# A helical minibinder against a DUF86 domain-containing protein

A phenylalanine stands out on a helical face of this DUF86 domain-containing protein from Coriobacteriia, surrounded by aliphatic side chains and bordered by aspartates. An 88-residue minibinder directed at this site was varied in successive rounds. All structures and effects on binding were computed from models of the complex, and none was measured.

Target sequence: MKQVERDSRIITRMLEDIETLQERVAHFNLTAQSFADDRSFEGEIAFDATMNPLYRIVEDARHFSDEVTESMPEIPWHNIRGFRNIVAHGYWEIDRDAAWLIISDDIPVLAEALKSYRDERLEQ

Starting binder: ARRVDMYGAFGRAQLAQVLHILIPRVTDPDERRRLRRARRSPLRGEAPPTRAERRRARRLVRRHVRRYERAGHRLDRESVDFVLAALR

The two are predicted to dock like this:
């Protein structure tokens, strides 16, 4: 009961953060190249604004119960935890090419898995 | 599977970050060059390190993690273990 309610709140927050992330990618017209290579003042603003919701998503993911993570074996939970742990040492100097692939490839898959879990297990 | 875990985007970012933390503390130019080669990104079209290069990099990672910890700092052990596995 209490764990299900906690997992539900985490999923809701993560989906909101994913939406924010995707809206900012669109707002700044980001591409793989601009995300990694535009180190101008404006480029750094866009990078920071995009990474902030990503860091929140990754932080929240470590709080899930085993029930949640085991139901989504396609999500690389082990590497998400490792990434979160090592990034906590400092948020600067992230491999931006890898971060872009996380955002462009892994995040949409995570969003669909979270939505499916919510719709199948938590409501209706 | 195992290949995705070691070279997937999260794993790549994890490896790159561990090496980013260690490299600035390495004073020996040859050791620094070898760690930079292990940090090279296939996402930029750079040639992957050879087996011999990975073996030398693993020794240097172990050495400099030990030095980092003796200096009073801590690295996430799971991330260190991941990097050593990824460099096999």
């Amino acid at each position: 009961m209490k764990q299900v309610e906690r997992d539900s709140r985490i999923i809701t927050r993560m989906l909101e953060d994913i939406e924010t992330l995707q809206e900012r990618v669109a707002h700044f017209n980001l591409t793989a190249q601009s995300f990694a290579d535009d180190r101008s003042f404006e480029g750094e603003i866009a990078f920071d604004a995009t990474m902030n919701p990503l860091y929140r998503i990754v932080e929240d993911a470590r709080h899930f119960s085993d029930e949640v993570t085991e139901s989504m074996p396609e999500i690389p939970w082990h590497n998400i935890r490792g990434f979160r742990n090592i990034v906590a040492h400092g948020y600067w100097e992230i491999d931006r090419d890898a971060a872009w692939l996380i955002i462009s490839d892994d995040i949409p898959v995570l969003a669909e898995a979270l939505k499916s879990y919510r719709d199948e297990r938590l409501e209706q | 599977a195992r290949r995705v875990d070691m070279y997937g985007a999260f794993g790549r970012a994890q490896l790159a970050q561990v090496l980013h933390i260690l490299i600035p503390r390495v004073t020996d130019p040859d050791e620094r060059r070898r760690l930079r080669r292990a940090r090279r990104s296939p996402l930029r079209g750079e040639a992957p390190p050879t087996r011999a290069e990975r073996r030398r990099a693993r020794r240097l990672v172990r050495r400099h993690v030990r030095r980092y910890e003796r200096a009073g700092h801590r690295l996430d052990r799971e991330s260190v273990d991941f990097v050593l596995a990824a460099l096999r």

In the starting model, binder helix 1 lay across the site, with its Phe10 among target Val58, Asn79, Ile80, Phe83, Ile102 and Asp106. Helices 2 and 4 contacted the flanks. Each round was compared with the reference, the best design up to that point. All substitutions were in the binder.

## The edges of the site

Round 1 introduced Asp76Gln at a loop residue that rested against target Asn85 and hydrogen-bonded to it. With this substitution in place, the modelled binder appeared to underperform the reference by a wide margin. Gln76 only grazed target Asn85 and His89, and the pose shifted. Binder Ala9 and Phe10 gained backbone hydrogen bonds to target Asp106, but the salt bridge from binder Arg12 to target Asp95 broke. The longer, neutral side chain may have been unable to reproduce the aspartate's short-range contact.

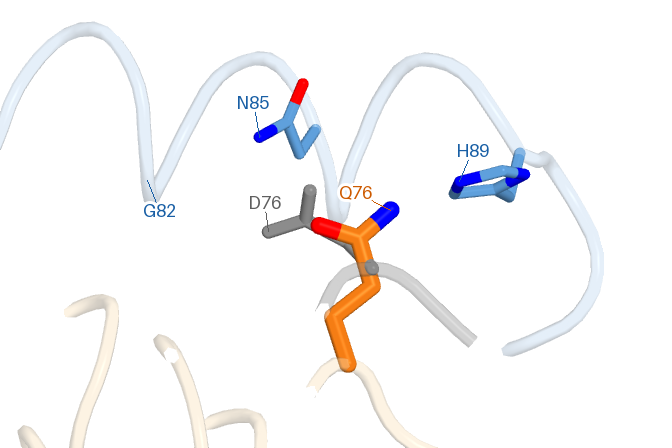
Asp76Gln near target Gly82, Asn85 and His89, with the old side chain in gray, the new one in orange and target residues in blue. Only one of the repeated predictions is pictured each time, with dashes for its possible hydrogen bonds; the text goes by what most predictions agree on, which may be fewer bonds.

Round 2 combined Asp5Glu/Gln14Ala/Asp76Ser. Asp5 had no lasting target contact, Gln14 lay against target Gly82, and Asp76 engaged target Asn85. The predicted outcome was a destabilized complex. Glu5 brushed target Asn79, Ala14 met target Ile86, and Ser76 lost touch with the target. Both replacements of Asp76 had thus given up its hydrogen bond, although here the cost could not be assigned to one substitution.

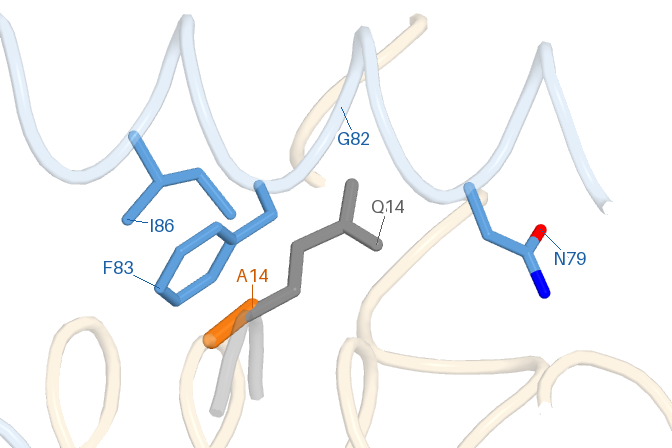
Gln14Ala with target Asn79, Gly82, Phe83 and Ile86.

Round 3 tested Ala16Glu in helix 1, where the alanine sat against target Asp95. Swapping in glutamate was predicted to leave a much weaker binder. The new carboxylate lay close to that of Asp95, and binder Gln17 lost its hydrogen bond to the backbone of target Gly90. Charge repulsion probably contributed, and the added bulk may also have mattered.

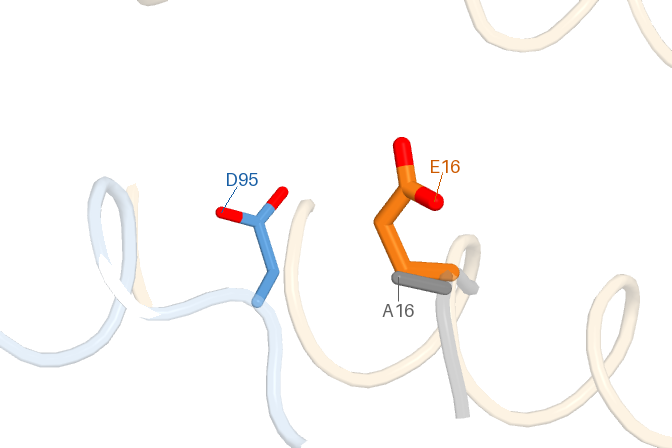
Ala16Glu beside target Asp95.

## Helix 1 and the helix 2 region

Round 4 made Ala47Val in the loop after helix 2, at a residue with no sustained target contact. The variant's computed affinity probably rose above that of the reference, and it became the new reference. Val47 also stayed clear of the target, so any effect was presumably indirect. Binder Ala9 gained a backbone hydrogen bond to target Asp106 and binder Phe10 reached target Pro76, while binder Arg12 and Ala16 drew back from target Asp95.

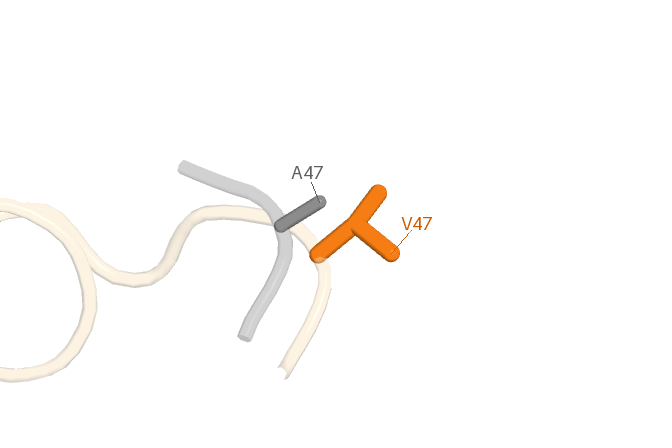
Ala47Val, with the old binder laid onto the new pose and no target residue near enough to be drawn.

Round 5 introduced Arg12Gly. In the new reference, this arginine lay along target Leu101 and formed a salt bridge with target Asp105. Given glycine instead, the binder was expected to bind far worse. Gly12 held no contact with the target. Arginine offers both an aliphatic stem and a positive tip, well suited to a leucine beside an aspartate. Losing both probably explained the result, perhaps along with glycine's tendency to loosen helices.

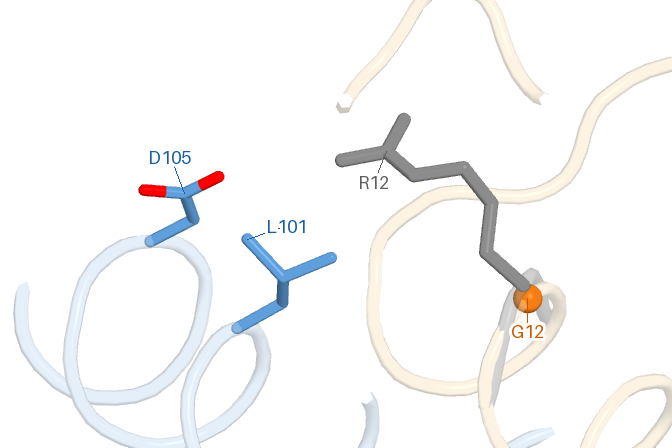
Arg12Gly with target Leu101 and Asp105.

Round 6 tested Ala16Pro, the alanine now only skimming target Asp95 and Ala98. Predicted binding deteriorated sharply. The variant could not be placed on the target with confidence, so its contacts were unknown. Proline lacks the amide hydrogen needed within a helix and may have distorted the binder's main binding element.

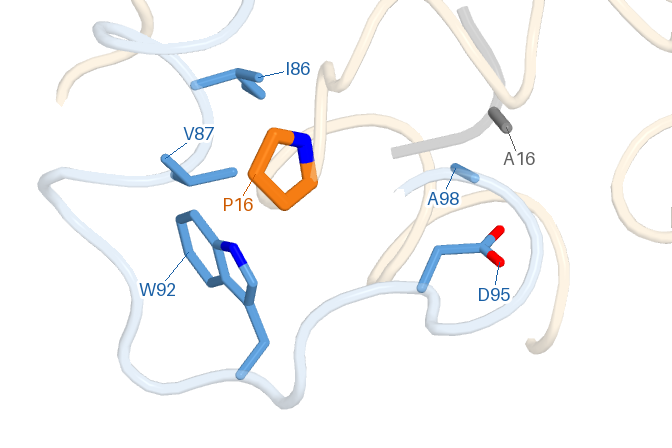
Ala16Pro, with the variant laid onto the earlier design's pose, near target Ile86, Val87, Trp92, Asp95 and Ala98.

Round 7 combined Ala16Phe/Leu43His/Glu78Tyr. Ala16 lightly touched target Asp95 and Ala98, Leu43 rested on target Asp97 and Ala98, and Glu78 formed a salt bridge with target Arg81. With all three in place, the modelled binder appeared to fall far short of the reference. Phe16 met target Asp95, His43 contacted target Asp97 and Leu101, and Tyr78 lay against target His78 and Arg81, hydrogen-bonding to the latter. However, binder Ala9, Phe10 and Arg12 lost contacts with target Asp106, Pro76 and Asp105, respectively. Peripheral gains may have come at the expense of helix 1, though no single substitution could be blamed.

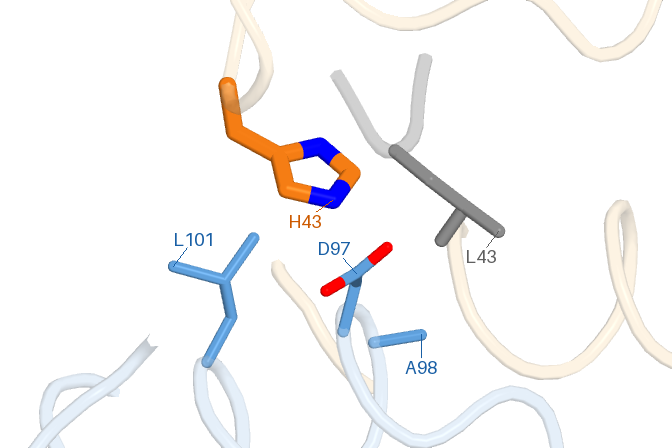
Leu43His, with the old binder laid onto the new pose, near target Asp97, Ala98 and Leu101.

## The loops before helices 1 and 4

Round 8 made Tyr7Gly just ahead of helix 1, where the tyrosine grazed target Pro76 and Asn79. The substitution was predicted to stabilize the complex and was carried forward with Ala47Val. Gly7 made faint contact with the same residues and with target Asp106, while binder Asp76 settled against target Ile86. The tyrosine ring was apparently dispensable, but these small changes did not clearly explain the gain.

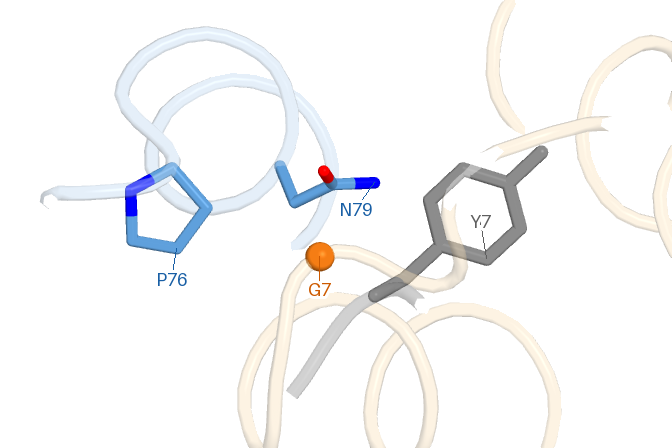
Tyr7Gly with target Pro76 and Asn79.

Round 9 tested Leu75Val at a loop residue in marginal contact with target Ile86. Swapping in valine left a weaker binder in the prediction. Val75 touched Ile86 just as lightly, and the contacts offered no explanation for the decline.

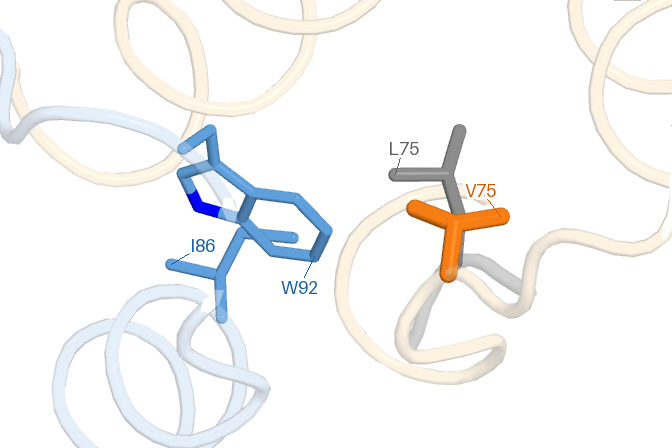
Leu75Val with target Ile86 and Trp92.

Round 10 introduced Met6Val, replacing a methionine that brushed target Asn79. This variant's computed affinity probably sank below that of the reference. Val6 made no stable target contact, and binder Gln14 no longer lay against target Phe83. The shorter, branched residue may have altered how the start of helix 1 was seated.

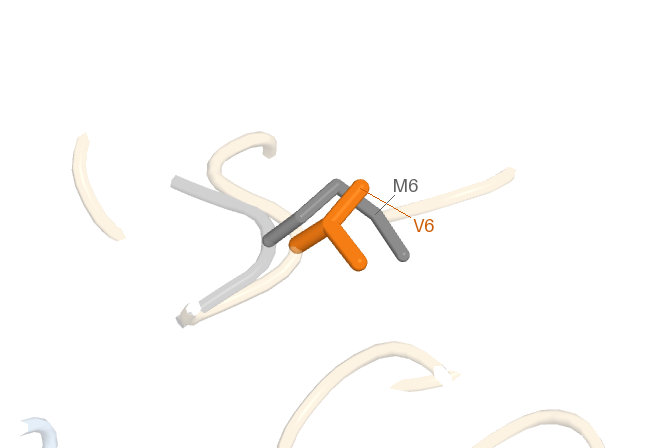
Met6Val, with no target residue close enough to be drawn.

## The binding face of helix 1 and neighboring helix 2

Round 11 tested Arg12Gln, with the arginine resting on target Leu101 in the current reference. With glutamine there, the binder was expected to bind worse. Gln12 did not hold on to the target, and contacts from binder Gln14 to target Phe83 and from binder Leu43 to target Ala98 disappeared. Glutamine suits a helix, so the declines with both it and glycine suggested that arginine's reach or charge mattered.

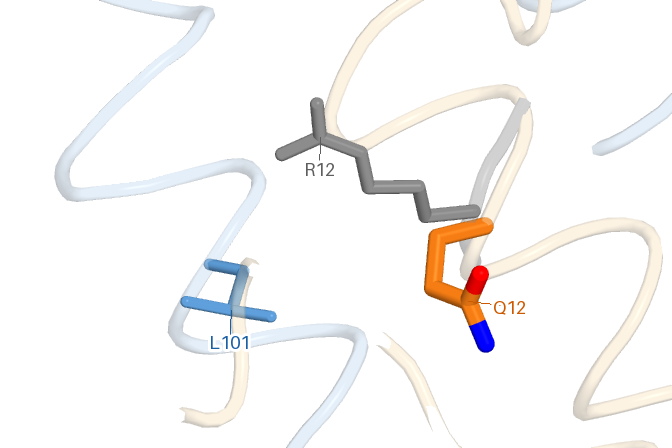
Arg12Gln beside target Leu101.

Round 12 combined Met6Val/Arg34Thr/Ser41Leu. Met6 grazed target Asn79, whereas Arg34 and Ser41 in helix 2 had no persistent target contacts. Modelled binding deteriorated markedly. None of the new residues engaged the target. Binder Tyr68 gained a contact with target Trp92, but binder Arg12, Gln14 and His20 parted from target Leu101, Phe83 and Asp95, respectively. Met6Val had been unfavorable alone and probably contributed, while the effects of the other two could not be separated.

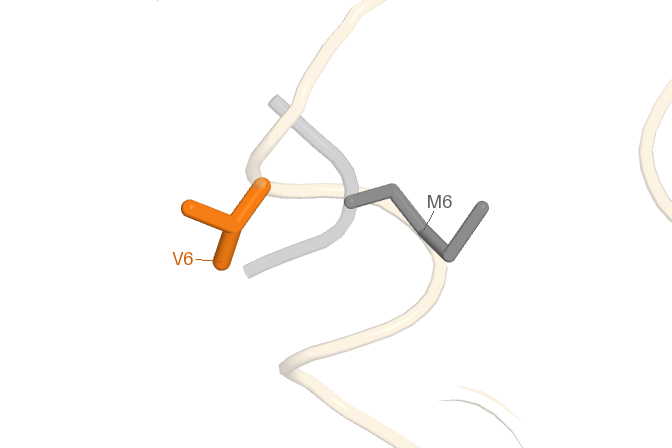
Met6Val in the triple variant, with no target residue within drawing range.

Round 13 made Phe10Glu. The phenylalanine was enclosed by target Val58, Pro76, Asn79, Ile80, Phe83, Ile102 and Asp106, and its backbone hydrogen-bonded to Asp106. With glutamate in place, the binder appeared in the prediction to underperform the reference severely. No reliable binding arrangement emerged. The likely reason was that a carboxylate is costly to bury in a largely hydrophobic pocket, especially next to an aspartate, and cannot replace the surface of an aromatic ring.

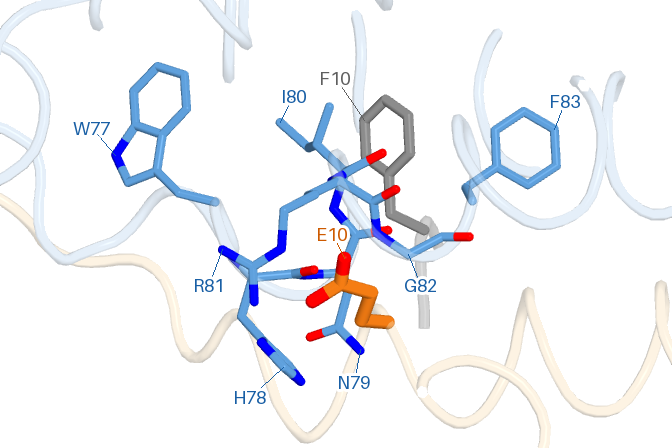
Phe10Glu, with the variant laid onto the earlier design's pose, alongside target Trp77, His78, Asn79, Ile80, Arg81, Gly82 and Phe83.

Round 14 combined Ser41Leu/Pro42Phe/Leu75Val. Ser41 had no regular target contact, while Pro42 and Leu75 lightly touched target Leu101 and Ile86, respectively. The computed outcome was a stabilized complex, and all three substitutions entered the reference. Neither Leu41 nor Phe42 engaged the target, and Val75 still only skimmed Ile86. Binder Leu43 gained contact with target Asp97 as binder Arg44 lost its salt bridge to that residue. Because Leu75Val alone had been unfavorable and Ser41Leu had appeared in an unfavorable combination, the benefit seemed to depend on context. Removing the proline may have reshaped helix 2, but no variant isolated that effect.

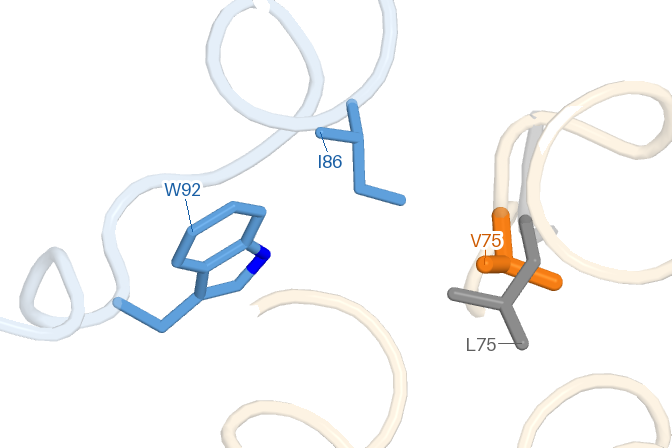
Leu75Val in the triple variant, with target Ile86 and Trp92.

## Helix 1 and its leading loop

Round 15 tested Ala16Gln, the alanine still in slight contact with target Asp95 and Ala98. Swapping in glutamine was predicted to give a far weaker binder. Gln16 lay against Asp95 and hydrogen-bonded to it, yet binder Phe10, Arg12 and Ala13 lost contacts with target Pro76, Leu101 and Ala98, respectively. Since a neutral residue also fared badly, charge alone was unlikely to account for the glutamate result. Limited room under the helix would fit the glutamate, phenylalanine and glutamine variants alike.

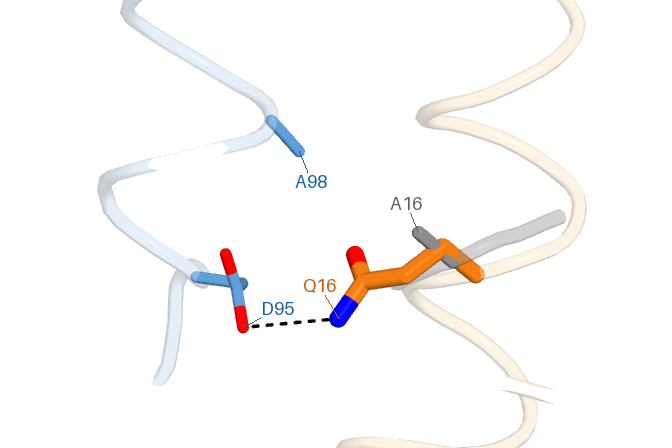
Ala16Gln with target Asp95 and Ala98.

Round 16 introduced Gly11His at a helix 1 glycine that just reached target Asn79. The variant's predicted affinity probably dropped well below that of the reference. His11 lay against Asn79, and binder Phe82 gained contact with target His78. These additions did not explain the decline, although a ring next to binder Phe10 might have hindered the close approach of the helix.

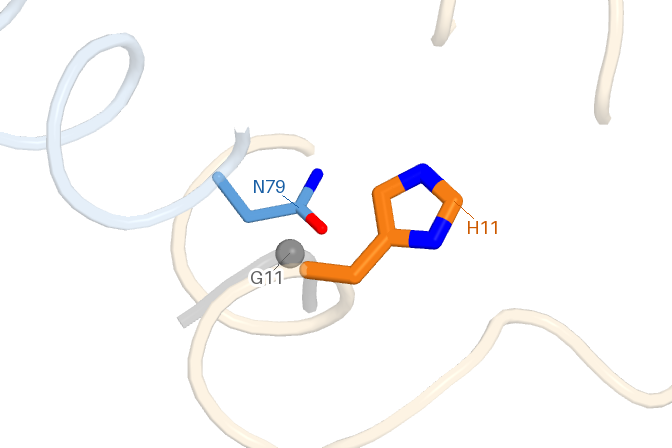
Gly11His beside target Asn79.

Round 17 tested Gly7His, where the glycine faintly contacted target Pro76, Asn79 and Asp106. Given histidine, the binder was expected to bind about as well as before, and the reference was kept. His7 rested against Asn79 with no evident net benefit. The position therefore accepted a ring, suggesting that the earlier gain from replacing tyrosine did not depend on glycine specifically.

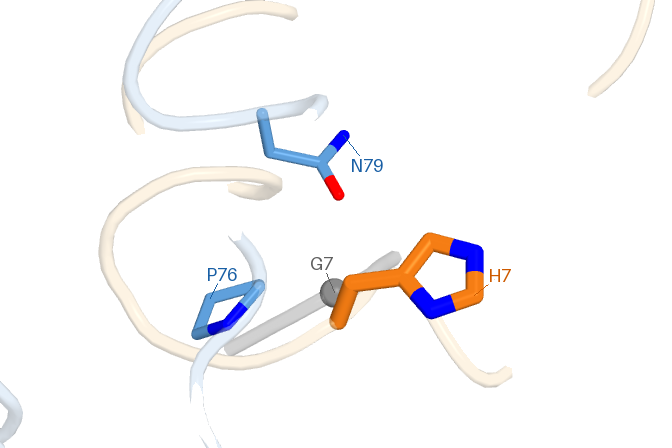
Gly7His with target Pro76 and Asn79.

## The assembled interface

The best design was that of round 14, carrying Tyr7Gly/Ser41Leu/Pro42Phe/Ala47Val/Leu75Val. It was predicted to bind far better than the starting binder, and its interface was modelled with confidence. None of the substituted residues made substantial target contact, so they probably acted through the binder's shape or placement.

Final binder: ARRVDMGGAFGRAQLAQVLHILIPRVTDPDERRRLRRARRLFLRGEVPPTRAERRRARRLVRRHVRRYERAGHRVDRESVDFVLAALR

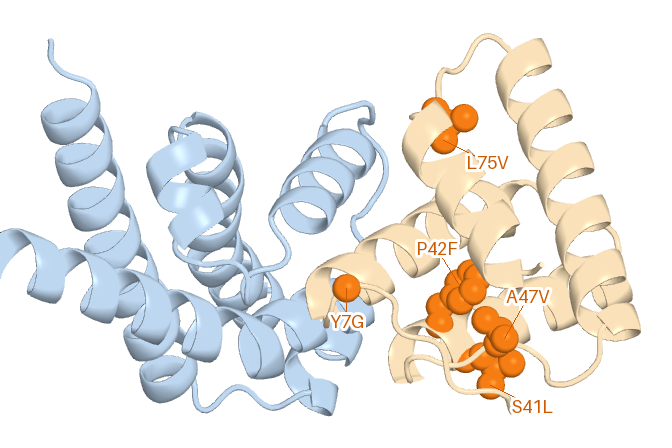
The whole final complex, with the target in pale blue, the binder in pale orange and side chains that differ from the start as orange spheres.

The predictions favored an interface carried by binder helix 1. Its anchor was a large hydrophobic side chain at position 10, here phenylalanine, in the pocket formed by target Val58, Ile80, Phe83 and Ile102. Backbone hydrogen bonds from binder positions 9 and 10 to target Asp106 accompanied it. Position 12 favored a long, positive arginine spanning target Leu101 and Asp105, while positions 11 and 16 favored the small glycine and alanine.

In the final model, binder Gln14 hydrogen-bonded to target Asn79, and binder Gln17 and His20 to the backbone of target Asp95 and Glu93. Binder Val18 and Ile21 covered target Ile86, and binder Arg39 paired with target Asp95 and Asp97. None of these was varied on its own. At the margins, the predictions preferred binder Met6 to valine, and binder Asp76 to glutamine beside target Asn85.

The models argued against negative charge in the Phe10 pocket or facing target Asp95, against proline in the middle of helix 1, and against bulkier residues at binder positions 11 and 16, even when these added a contact or a hydrogen bond.